The target was the BRCT domain of DNA ligase from Trichormus variabilis.

Target sequence: NANLKLVGKTFVITGTLPTLKRDEAKALIQKAGGKITESVSKKTDYLVVGEDAGSKLEKAQTLGIKQLSEAELLKILA

Starting antibody Fv, numbered sequentially along each chain: VH: QVQLVQSGAEVKKPGASVKVSCKAFGYTFTSLLIHWVRQAPGQGLEWVGWIDPDDGDTNYAQKFQGRVTMTRDTSISTAYMELSRLRSDDTAVYYCARIEDGKLFFAIWGQGTMVTVSS VL: DIQMTQSPSSVSASVGDRVTIACRASESISKNLNWYQQRPGKAPQLLIYAASTLHSGVPSRFSGSGSGTDFTLTINSLQPEDFATYYCQQYGQLPVTFGGGTKLEIK

Structure prediction before any mutation:
Amino acid sequence: NANLKLVGKTFVITGTLPTLKRDEAKALIQKAGGKITESVSKKTDYLVVGEDAGSKLEKAQTLGIKQLSEAELLKILA
Amino acid sequence: QVQLVQSGAEVKKPGASVKVSCKAFGYTFTSLLIHWVRQAPGQGLEWVGWIDPDDGDTNYAQKFQGRVTMTRDTSISTAYMELSRLRSDDTAVYYCARIEDGKLFFAIWGQGTMVTVSS
Amino acid sequence: DIQMTQSPSSVSASVGDRVTIACRASESISKNLNWYQQRPGKAPQLLIYAASTLHSGVPSRFSGSGSGTDFTLTINSLQPEDFATYYCQQYGQLPVTFGGGTKLEIK
């Protein structure tokens, strides 16, 4: 278990995830050392994207921020 | 029903500034970026930049960095683009636009604002 | 910046003709390519997104193809309302960039 795989990485979560509630995804990221913010910026490392994403997805795409599905996030944390 | 309505035409002299407004109707103003695109007479489309109405963050094309300022007033669902130190080659129609939610294309465009810069 | 090169810059055609317009990106943009139609005095309107997907309400005589750097817009059986200027656009990365346009004129 690499519990601190996400140290130094900043995440934004947007939309509705397939299985995790927002608070659950946030807790998993924080437990692994990641930082959660509510706004996308050039400092954001990943956007975790669910259904019905809003302006955060557009902004992430235009700033070249890497996107993760829930499945991809869980794979990183495995 | 969803629309963007822009301010009227402007005539300016070189060296002046212009501020164009873009009022949003029919959707939550803070939910999507507002882009600005210009088109000189008889010419193609040129992206100027965007503003995120939620937090006021901006991104400008390099060509306009230092001369353009984008702002918004969320209380009246209005975005603004101000261009300073105007030159004759800034003469163009200026459009605001937004994407269709979830898709990266400009689905909704304002009607355009003609800005004429002449001595 | 990704340069978008459109060709031809203009084309003269008749109602009923088939017209093909090319767009080339200076580096791969995968399928992040949109096509717009612009009539004189009007804002552009989306025709095709993701290189090949028709926007809602766009007639089936319009089609798009391509991936990577080379893209094509095809109009089968031109109608009078199709005489307009067409632009490709990449929106896979900043800055957003457009092709120079292709003016389609009646012969």
């Amino acid at each position: 278990n690499a519990n601190l795989k996400l140290v130094g990485k900043t995440f934004v979560i947007t939309g509705t995830l397939p299985t995790l509630k927002r608070d659950e995804a946030k807790a998993l990221i924080q437990k692994a050392g990641g930082k959660i913010t509510e706004s996308v910026s050039k400092k954001t490392d990943y956007l975790v994207v669910g259904e019905d994403a809003g302006s955060k997805l557009e902004k992430a795409q235009t700033l070249g921020i890497k996107q993760l599905s829930e499945a991809e996030l869980l794979k990183i944390l495995a | 029903q969803v629309q963007l309505v822009q301010s009227g035409a402007e005539v300016k002299k070189p060296g002046a500034s212009v501020k164009v407004s873009c009022k949003a109707f029919g959707y939550t103003f803070t939910s999507l970026l507002i882009h600005w695109v210009r088109q000189a007479p008889g010419q193609g489309l040129e992206w100027v930049g965007w503003i995120d109405p939620d937090d006021g963050d901006t991104n400008y094309a390099q060509k306009f960095q230092g001369r353009v300022t984008m702002t918004r007033d969320t209380s009246i669902s209005t975005a603004y683009m101000e261009l300073s130190r105007l030159r004759s080659d800034d003469t163009a129609v200026y459009y605001c636009a937004r994407i269709e939610d979830g898709k990266l294309f400009f689905a909704i465009w304002g009607q355009g604002t003609m800005v004429t810069v002449s001595s | 910046d990704i340069q978008m090169t459109q060709s031809p810059s203009s084309v003269s055609a008749s109602v009923g003709d088939r017209v093909t317009i090319a767009c080339r990106a200076s580096e791969s943009i995968s399928k992040n390519l949109n096509w717009y139609q612009q009539r004189p005095g009007k804002a552009p309107q989306l025709l095709i997104y993701a290189a090949s997907t028709l926007h809602s309400g766009v007639p089936s005589r319009f089609s798009g193809s391509g991936s990577g750097t080379d893209f094509t817009l095809t109009i089968n059986s031109l109608q009078p309302e199709d005489f307009a200027t067409y632009y490709c656009q990449q929106y896979g990365q900043l800055p957003v960039t457009f092709g120079g346009g292709t003016k389609l004129e009646i012969k």

Every structure and outcome here is a computed prediction, and none was checked by experiment.

## Variant 1: heavy-chain N59W + I99K

Heavy-chain I99 rested against target E58, while heavy-chain N59 had no consistent partner. With both swaps in place, predicted binding was essentially unchanged, and the starting antibody remained the working design.

The new lysine formed a salt bridge with target E58, and the tryptophan stayed unengaged. Two heavy-chain aspartates picked up polar contacts, but light-chain Y91 let go of target E58 and T62, so gains and losses may have cancelled.

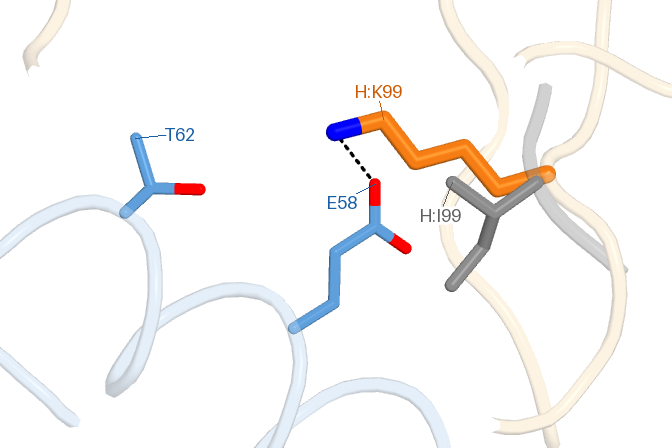
Heavy-chain I99K near target E58 and T62, with the old side chain in gray, the new one in orange and target residues in blue. Here and below, any dashes link polar atoms that lie close in one sampled model; some don't hold up in repeat predictions, and the text doesn't count them.

## Variant 2: heavy-chain I99T + L104D

These swaps put polar side chains in CDR-H3, where I99 had touched target E58 and L104 had leaned on target Q61. The variant scored below the working design.

No reliable bound structure emerged. Both replacements offer less hydrophobic surface to the target's helix, which is a plausible cost.

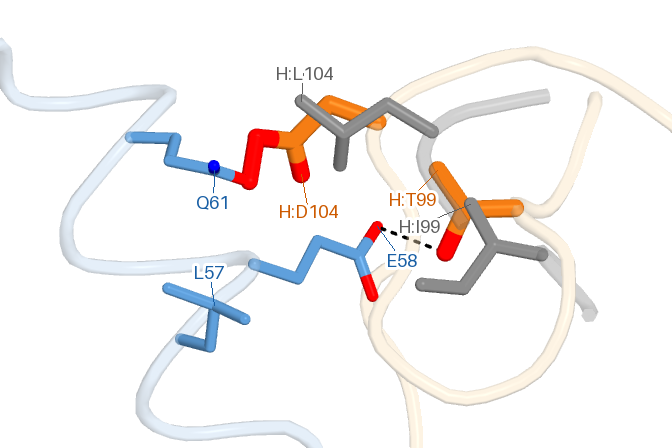
Heavy-chain I99T + L104D with target L57, E58 and Q61.

## Variant 3: heavy-chain L32E + light-chain L94R

Heavy-chain L32 grazed target S55 and E58, and light-chain L94 sat against target T62. Trading both leucines for charged residues was predicted to be harmful.

The antibody could not be placed with confidence. The glutamate might repel target E58, or the arginine might fit poorly beside target T62.

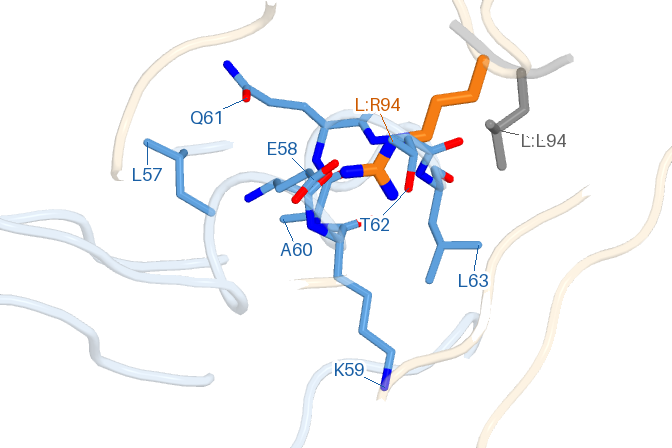
Light-chain L94R laid onto the earlier pose, beside target L57 through L63.

## Variant 4: heavy-chain D54E + D57E

Two CDR-H2 acids each grew by one carbon: D57, which formed a salt bridge with target K59, and D54, which had no regular contact. The pair outperformed the starting antibody in silico and became the working design.

Heavy-chain E57 kept the salt bridge, and E54 just reached target S55. Elsewhere, heavy-chain L32 settled against target G54, while heavy-chain D101 came close to the like-charged target D52. Longer acids may reach their partners more comfortably, though neither swap was tested alone.

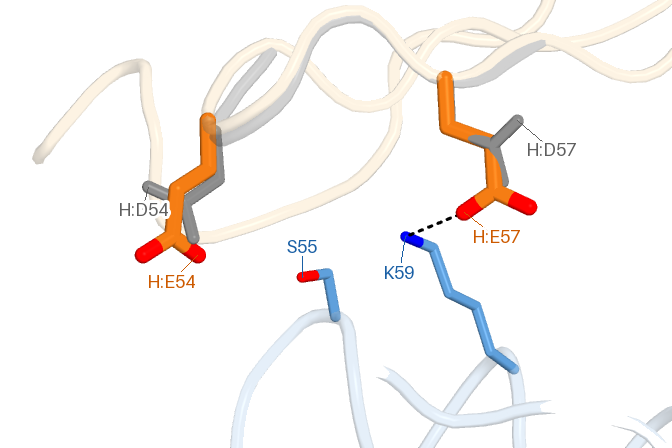
Heavy-chain D54E + D57E with target S55 and K59, the old binder laid onto the new pose.

## Variant 5: heavy-chain L104S + light-chain L94W

Heavy-chain L104, now touching target E58 and Q61, shrank to serine, while light-chain L94, next to target T62, grew to tryptophan. Predicted binding was sharply reduced.

There was no trustworthy pose to inspect. Serine could leave a gap in the packing, and tryptophan could crowd the helix.

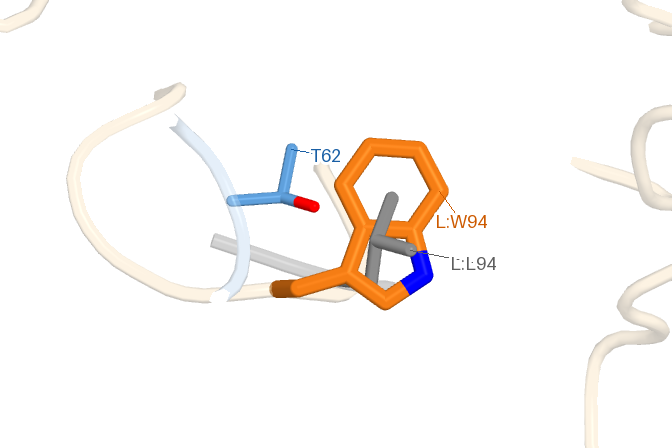
Light-chain L94W laid onto the earlier pose, with target T62.

## Variant 6: heavy-chain L33I + I99L

Heavy-chain L33 lay across target S55, E58 and K59, and heavy-chain I99 also met E58. Turning each into its isomer gave a variant that scored far below the working design.

Its binding mode was uncertain. Since size and hydrophobicity hardly changed, side-chain branching probably matters at one or both positions.

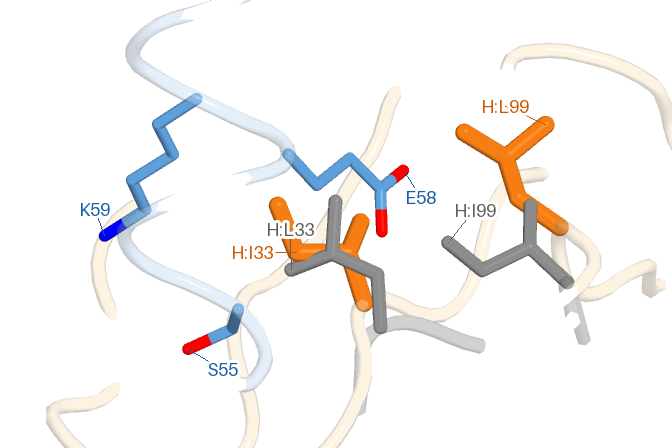
Heavy-chain L33I + I99L around target S55, E58 and K59.

## Variant 7: heavy-chain E57W + D101V

Hydrophobic residues replaced two heavy-chain acids: E57, paired with target K59, and D101, close to target D52. The combination was predicted to be very harmful.

The modelled complex was too uncertain to read. Losing a salt bridge and accommodating tryptophan may have outweighed any relief from charge repulsion.

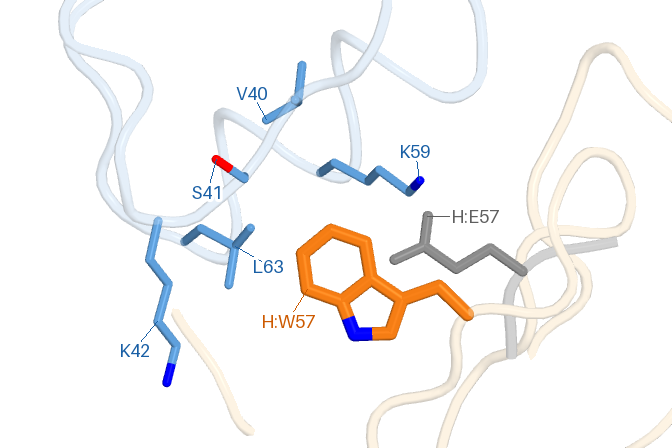
Heavy-chain E57W with target V40, S41, K42, K59 and L63.

## Variant 8: heavy-chain E57Y + light-chain Y91N

Light-chain Y91 hydrogen-bonded to target E58 and pressed against both E58 and T62, while heavy-chain E57 paired with target K59. The variant replacing them underperformed badly in silico.

No convincing pose was found. Tyrosine cannot supply glutamate's charge, and asparagine lacks tyrosine's reach, so the hold on both charged target residues may have suffered.

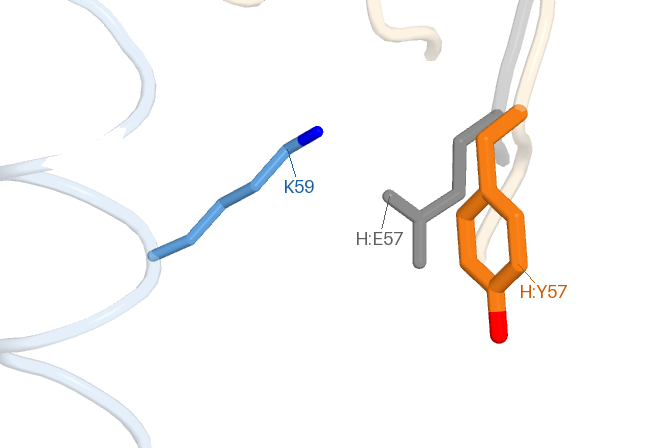
Heavy-chain E57Y laid onto the earlier pose, near target K59.

## Variant 9: heavy-chain E54D + light-chain L94M

Heavy-chain E54, which brushed target S55, reverted to aspartate, and light-chain L94, against target T62, became methionine. Predicted binding fell steeply.

With no dependable structure, contacts cannot explain why such conservative swaps cost so much.

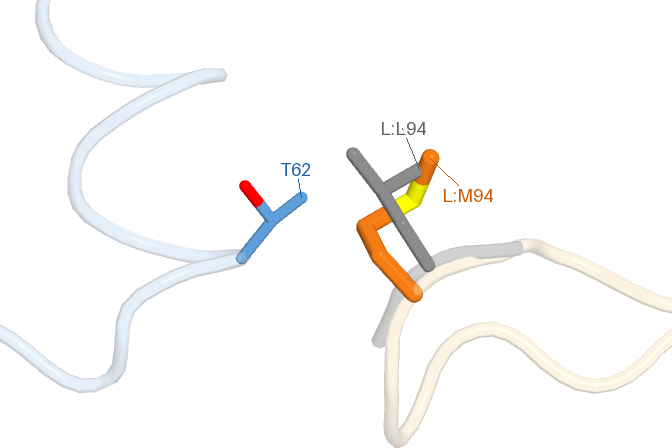
Light-chain L94M laid onto the earlier pose, next to target T62.

## Variant 10: heavy-chain T58I + D101Y

Heavy-chain T58 had no lasting target contact, and D101 still sat near the negative charge of target D52. This variant scored above the working design and took its place.

Heavy-chain Y101 now lay against target D52, while I58 stayed off the interface. Heavy-chain G102 gained a backbone-to-backbone hydrogen bond with target A53, and heavy-chain L33 a backbone hydrogen bond to target E58, although target K59 lost its contacts with heavy-chain L33 and D55. Exchanging repulsion for packing is the likeliest explanation, but a contribution from T58I cannot be excluded.

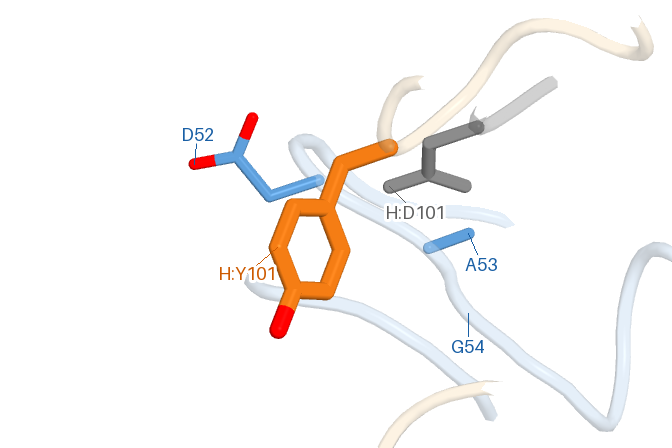
Heavy-chain D101Y beside target D52, A53 and G54.

## Variant 11: heavy-chain S31Q + W50D

Heavy-chain S31 shared a backbone-to-backbone hydrogen bond with target S55, and heavy-chain W50 lay along target K59. Together, the swaps were predicted to be strongly harmful.

The glutamine kept the backbone bond, but the aspartate found no stable partner. Other contacts shuffled: heavy-chain D55 regained target K59, for example, while heavy-chain L32 and L33 lost packing with target G54 and S55, respectively. With acids already around it, the target lysine may need an aromatic surface more than another charge.

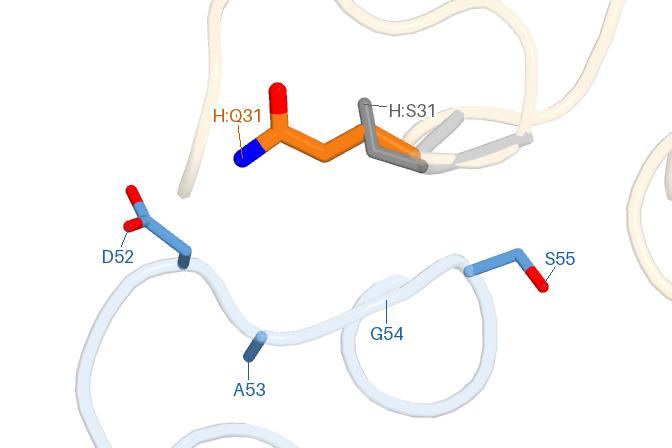
Heavy-chain S31Q with target D52 through S55, the old binder laid onto the new pose.

## Variant 12: heavy-chain S31Q + light-chain Q93N

The swap at heavy-chain S31, backbone partner of target S55, was now paired with shortening light-chain Q93, which only skimmed target T62. The result scored far below the working design.

Both contacts persisted and nothing else shifted, so the contacts leave this drop unexplained.

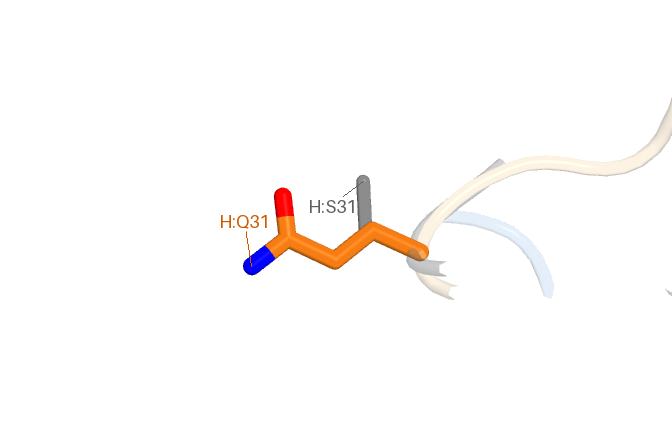
Heavy-chain S31Q, with no target residue close enough to draw.

## Variant 13: heavy-chain I99T + light-chain Q93N

Heavy-chain I99 gave target E58 a hydrophobic neighbor, and light-chain Q93 lightly touched target T62. Predicted binding was reduced when both were swapped.

The threonine stayed against target E58 and added a hydrogen bond, heavy-chain L33 recovered its contact with target K59, and the asparagine lost touch with the target. The extra bond may not have repaid the loss of hydrophobic bulk, or Q93N may have carried the cost.

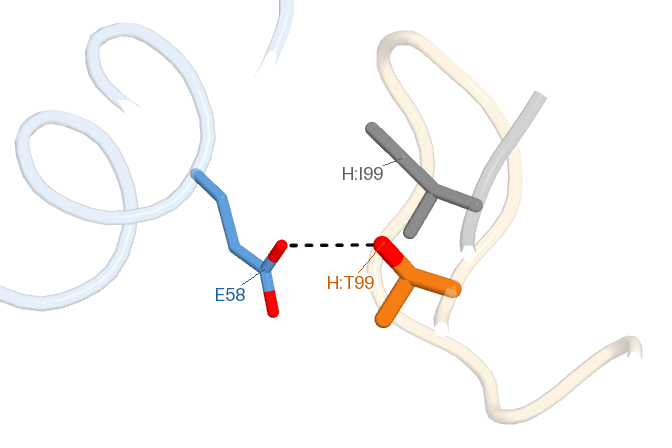
Heavy-chain I99T with target E58.

## Variant 14: heavy-chain L33Y + E57Y

Tyrosines replaced heavy-chain L33, which nestled against target S55 and E58 with a backbone hydrogen bond to the latter, and heavy-chain E57, a salt-bridge partner of target K59. In silico, the variant underperformed by a wide margin.

It had no well-defined pose. A ring may be too bulky at position 33, and the charge at position 57 was again missing.

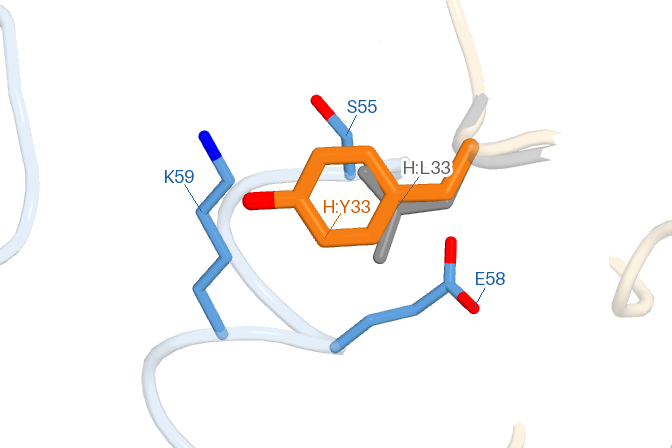
Heavy-chain L33Y laid onto the earlier pose, with target S55, E58 and K59.

## Variant 15: light-chain N32D + Y91F

Light-chain N32 made glancing contact with target Q61, while light-chain Y91 hydrogen-bonded to target E58 and touched both E58 and T62. These swaps greatly reduced predicted binding.

Phenylalanine kept target T62 but lost E58, and the aspartate had no steady partner. Among other shifts, the bond between heavy-chain G102 and target A53 disappeared. The missing tyrosine hydroxyl is a natural suspect, although the added negative charge could also matter.

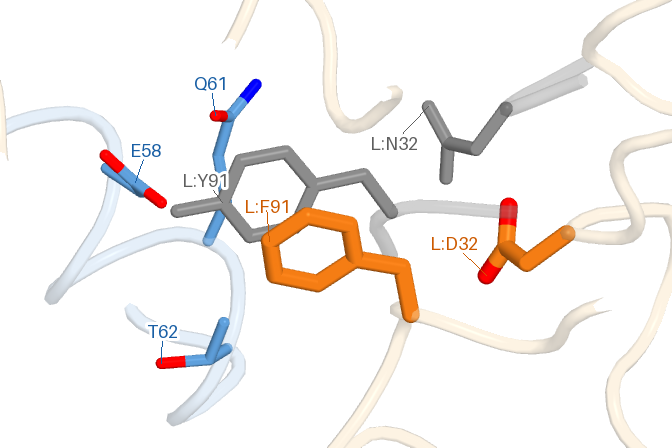
Light-chain N32D + Y91F with target E58, Q61 and T62.

## Variant 16: heavy-chain S31Q + L32Y

In CDR-H1, S31 held its backbone bond with target S55, and L32 rested on target G54. Swapping these neighbors was predicted to be helpful, and both swaps joined the working design.

Heavy-chain Q31 kept that bond, took over the packing against target G54 and hydrogen-bonded to the backbone of target A53. The tyrosine only brushed target S55, but heavy-chain D52 and E54 both gained hydrogen bonds to that serine. The two backbone bonds acquired in variant 10 were lost. Since S31Q also appeared in two much poorer variants, its value seems to depend on its companions; the tyrosine may help position it.

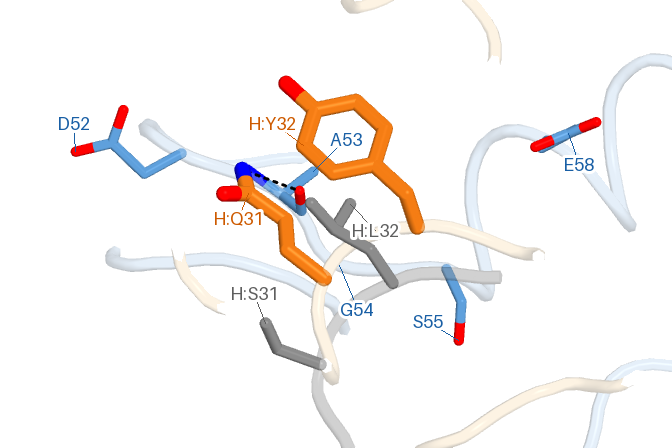
Heavy-chain S31Q + L32Y with target D52, A53, G54, S55 and E58.

## What the predictions favor

Variant 16 was the best design overall and scored far above the start. It carried heavy-chain S31Q + L32Y + D54E + D57E + T58I + D101Y, with the light chain unchanged.

Final design: VH: QVQLVQSGAEVKKPGASVKVSCKAFGYTFTQYLIHWVRQAPGQGLEWVGWIDPEDGEINYAQKFQGRVTMTRDTSISTAYMELSRLRSDDTAVYYCARIEYGKLFFAIWGQGTMVTVSS VL: DIQMTQSPSSVSASVGDRVTIACRASESISKNLNWYQQRPGKAPQLLIYAASTLHSGVPSRFSGSGSGTDFTLTINSLQPEDFATYYCQQYGQLPVTFGGGTKLEIK

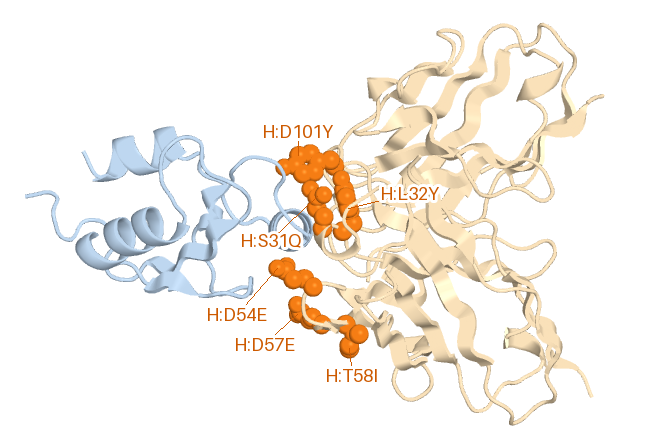
The whole final complex, with the target in pale blue, the binder in pale orange and side chains that differ from the start as orange spheres.

The predictions favor a binder that gives target E58 and K59 both polar partners and close packing. For E58, that means hydrogen-bond donors at heavy-chain H35 and light-chain Y91, with aliphatic heavy-chain L33 and I99 alongside. For K59, it means the aromatic heavy-chain W50 and the acidic heavy-chain D52, D55 and E57. Further along the helix, hydrophobic heavy-chain L104 covers target Q61 and T62.

At the target's D52–G54 loop, the predictions favor neutral side chains that can both pack and hydrogen-bond to backbone, such as heavy-chain Y101 and Q31, the latter accompanied by Y32.

Because swaps came in pairs, the warnings are inferences. They argue against an acid near target D52, against removing the charge at heavy-chain 57, the ring at heavy-chain 50 or the hydroxyl at light-chain 91, and against reshaping heavy-chain L33 or L104. Light-chain Q93 and L94 also seem best left alone. Heavy-chain 99 accepted lysine in one pairing, but no variant that replaced its isoleucine improved predicted binding, even with a new salt bridge or hydrogen bond.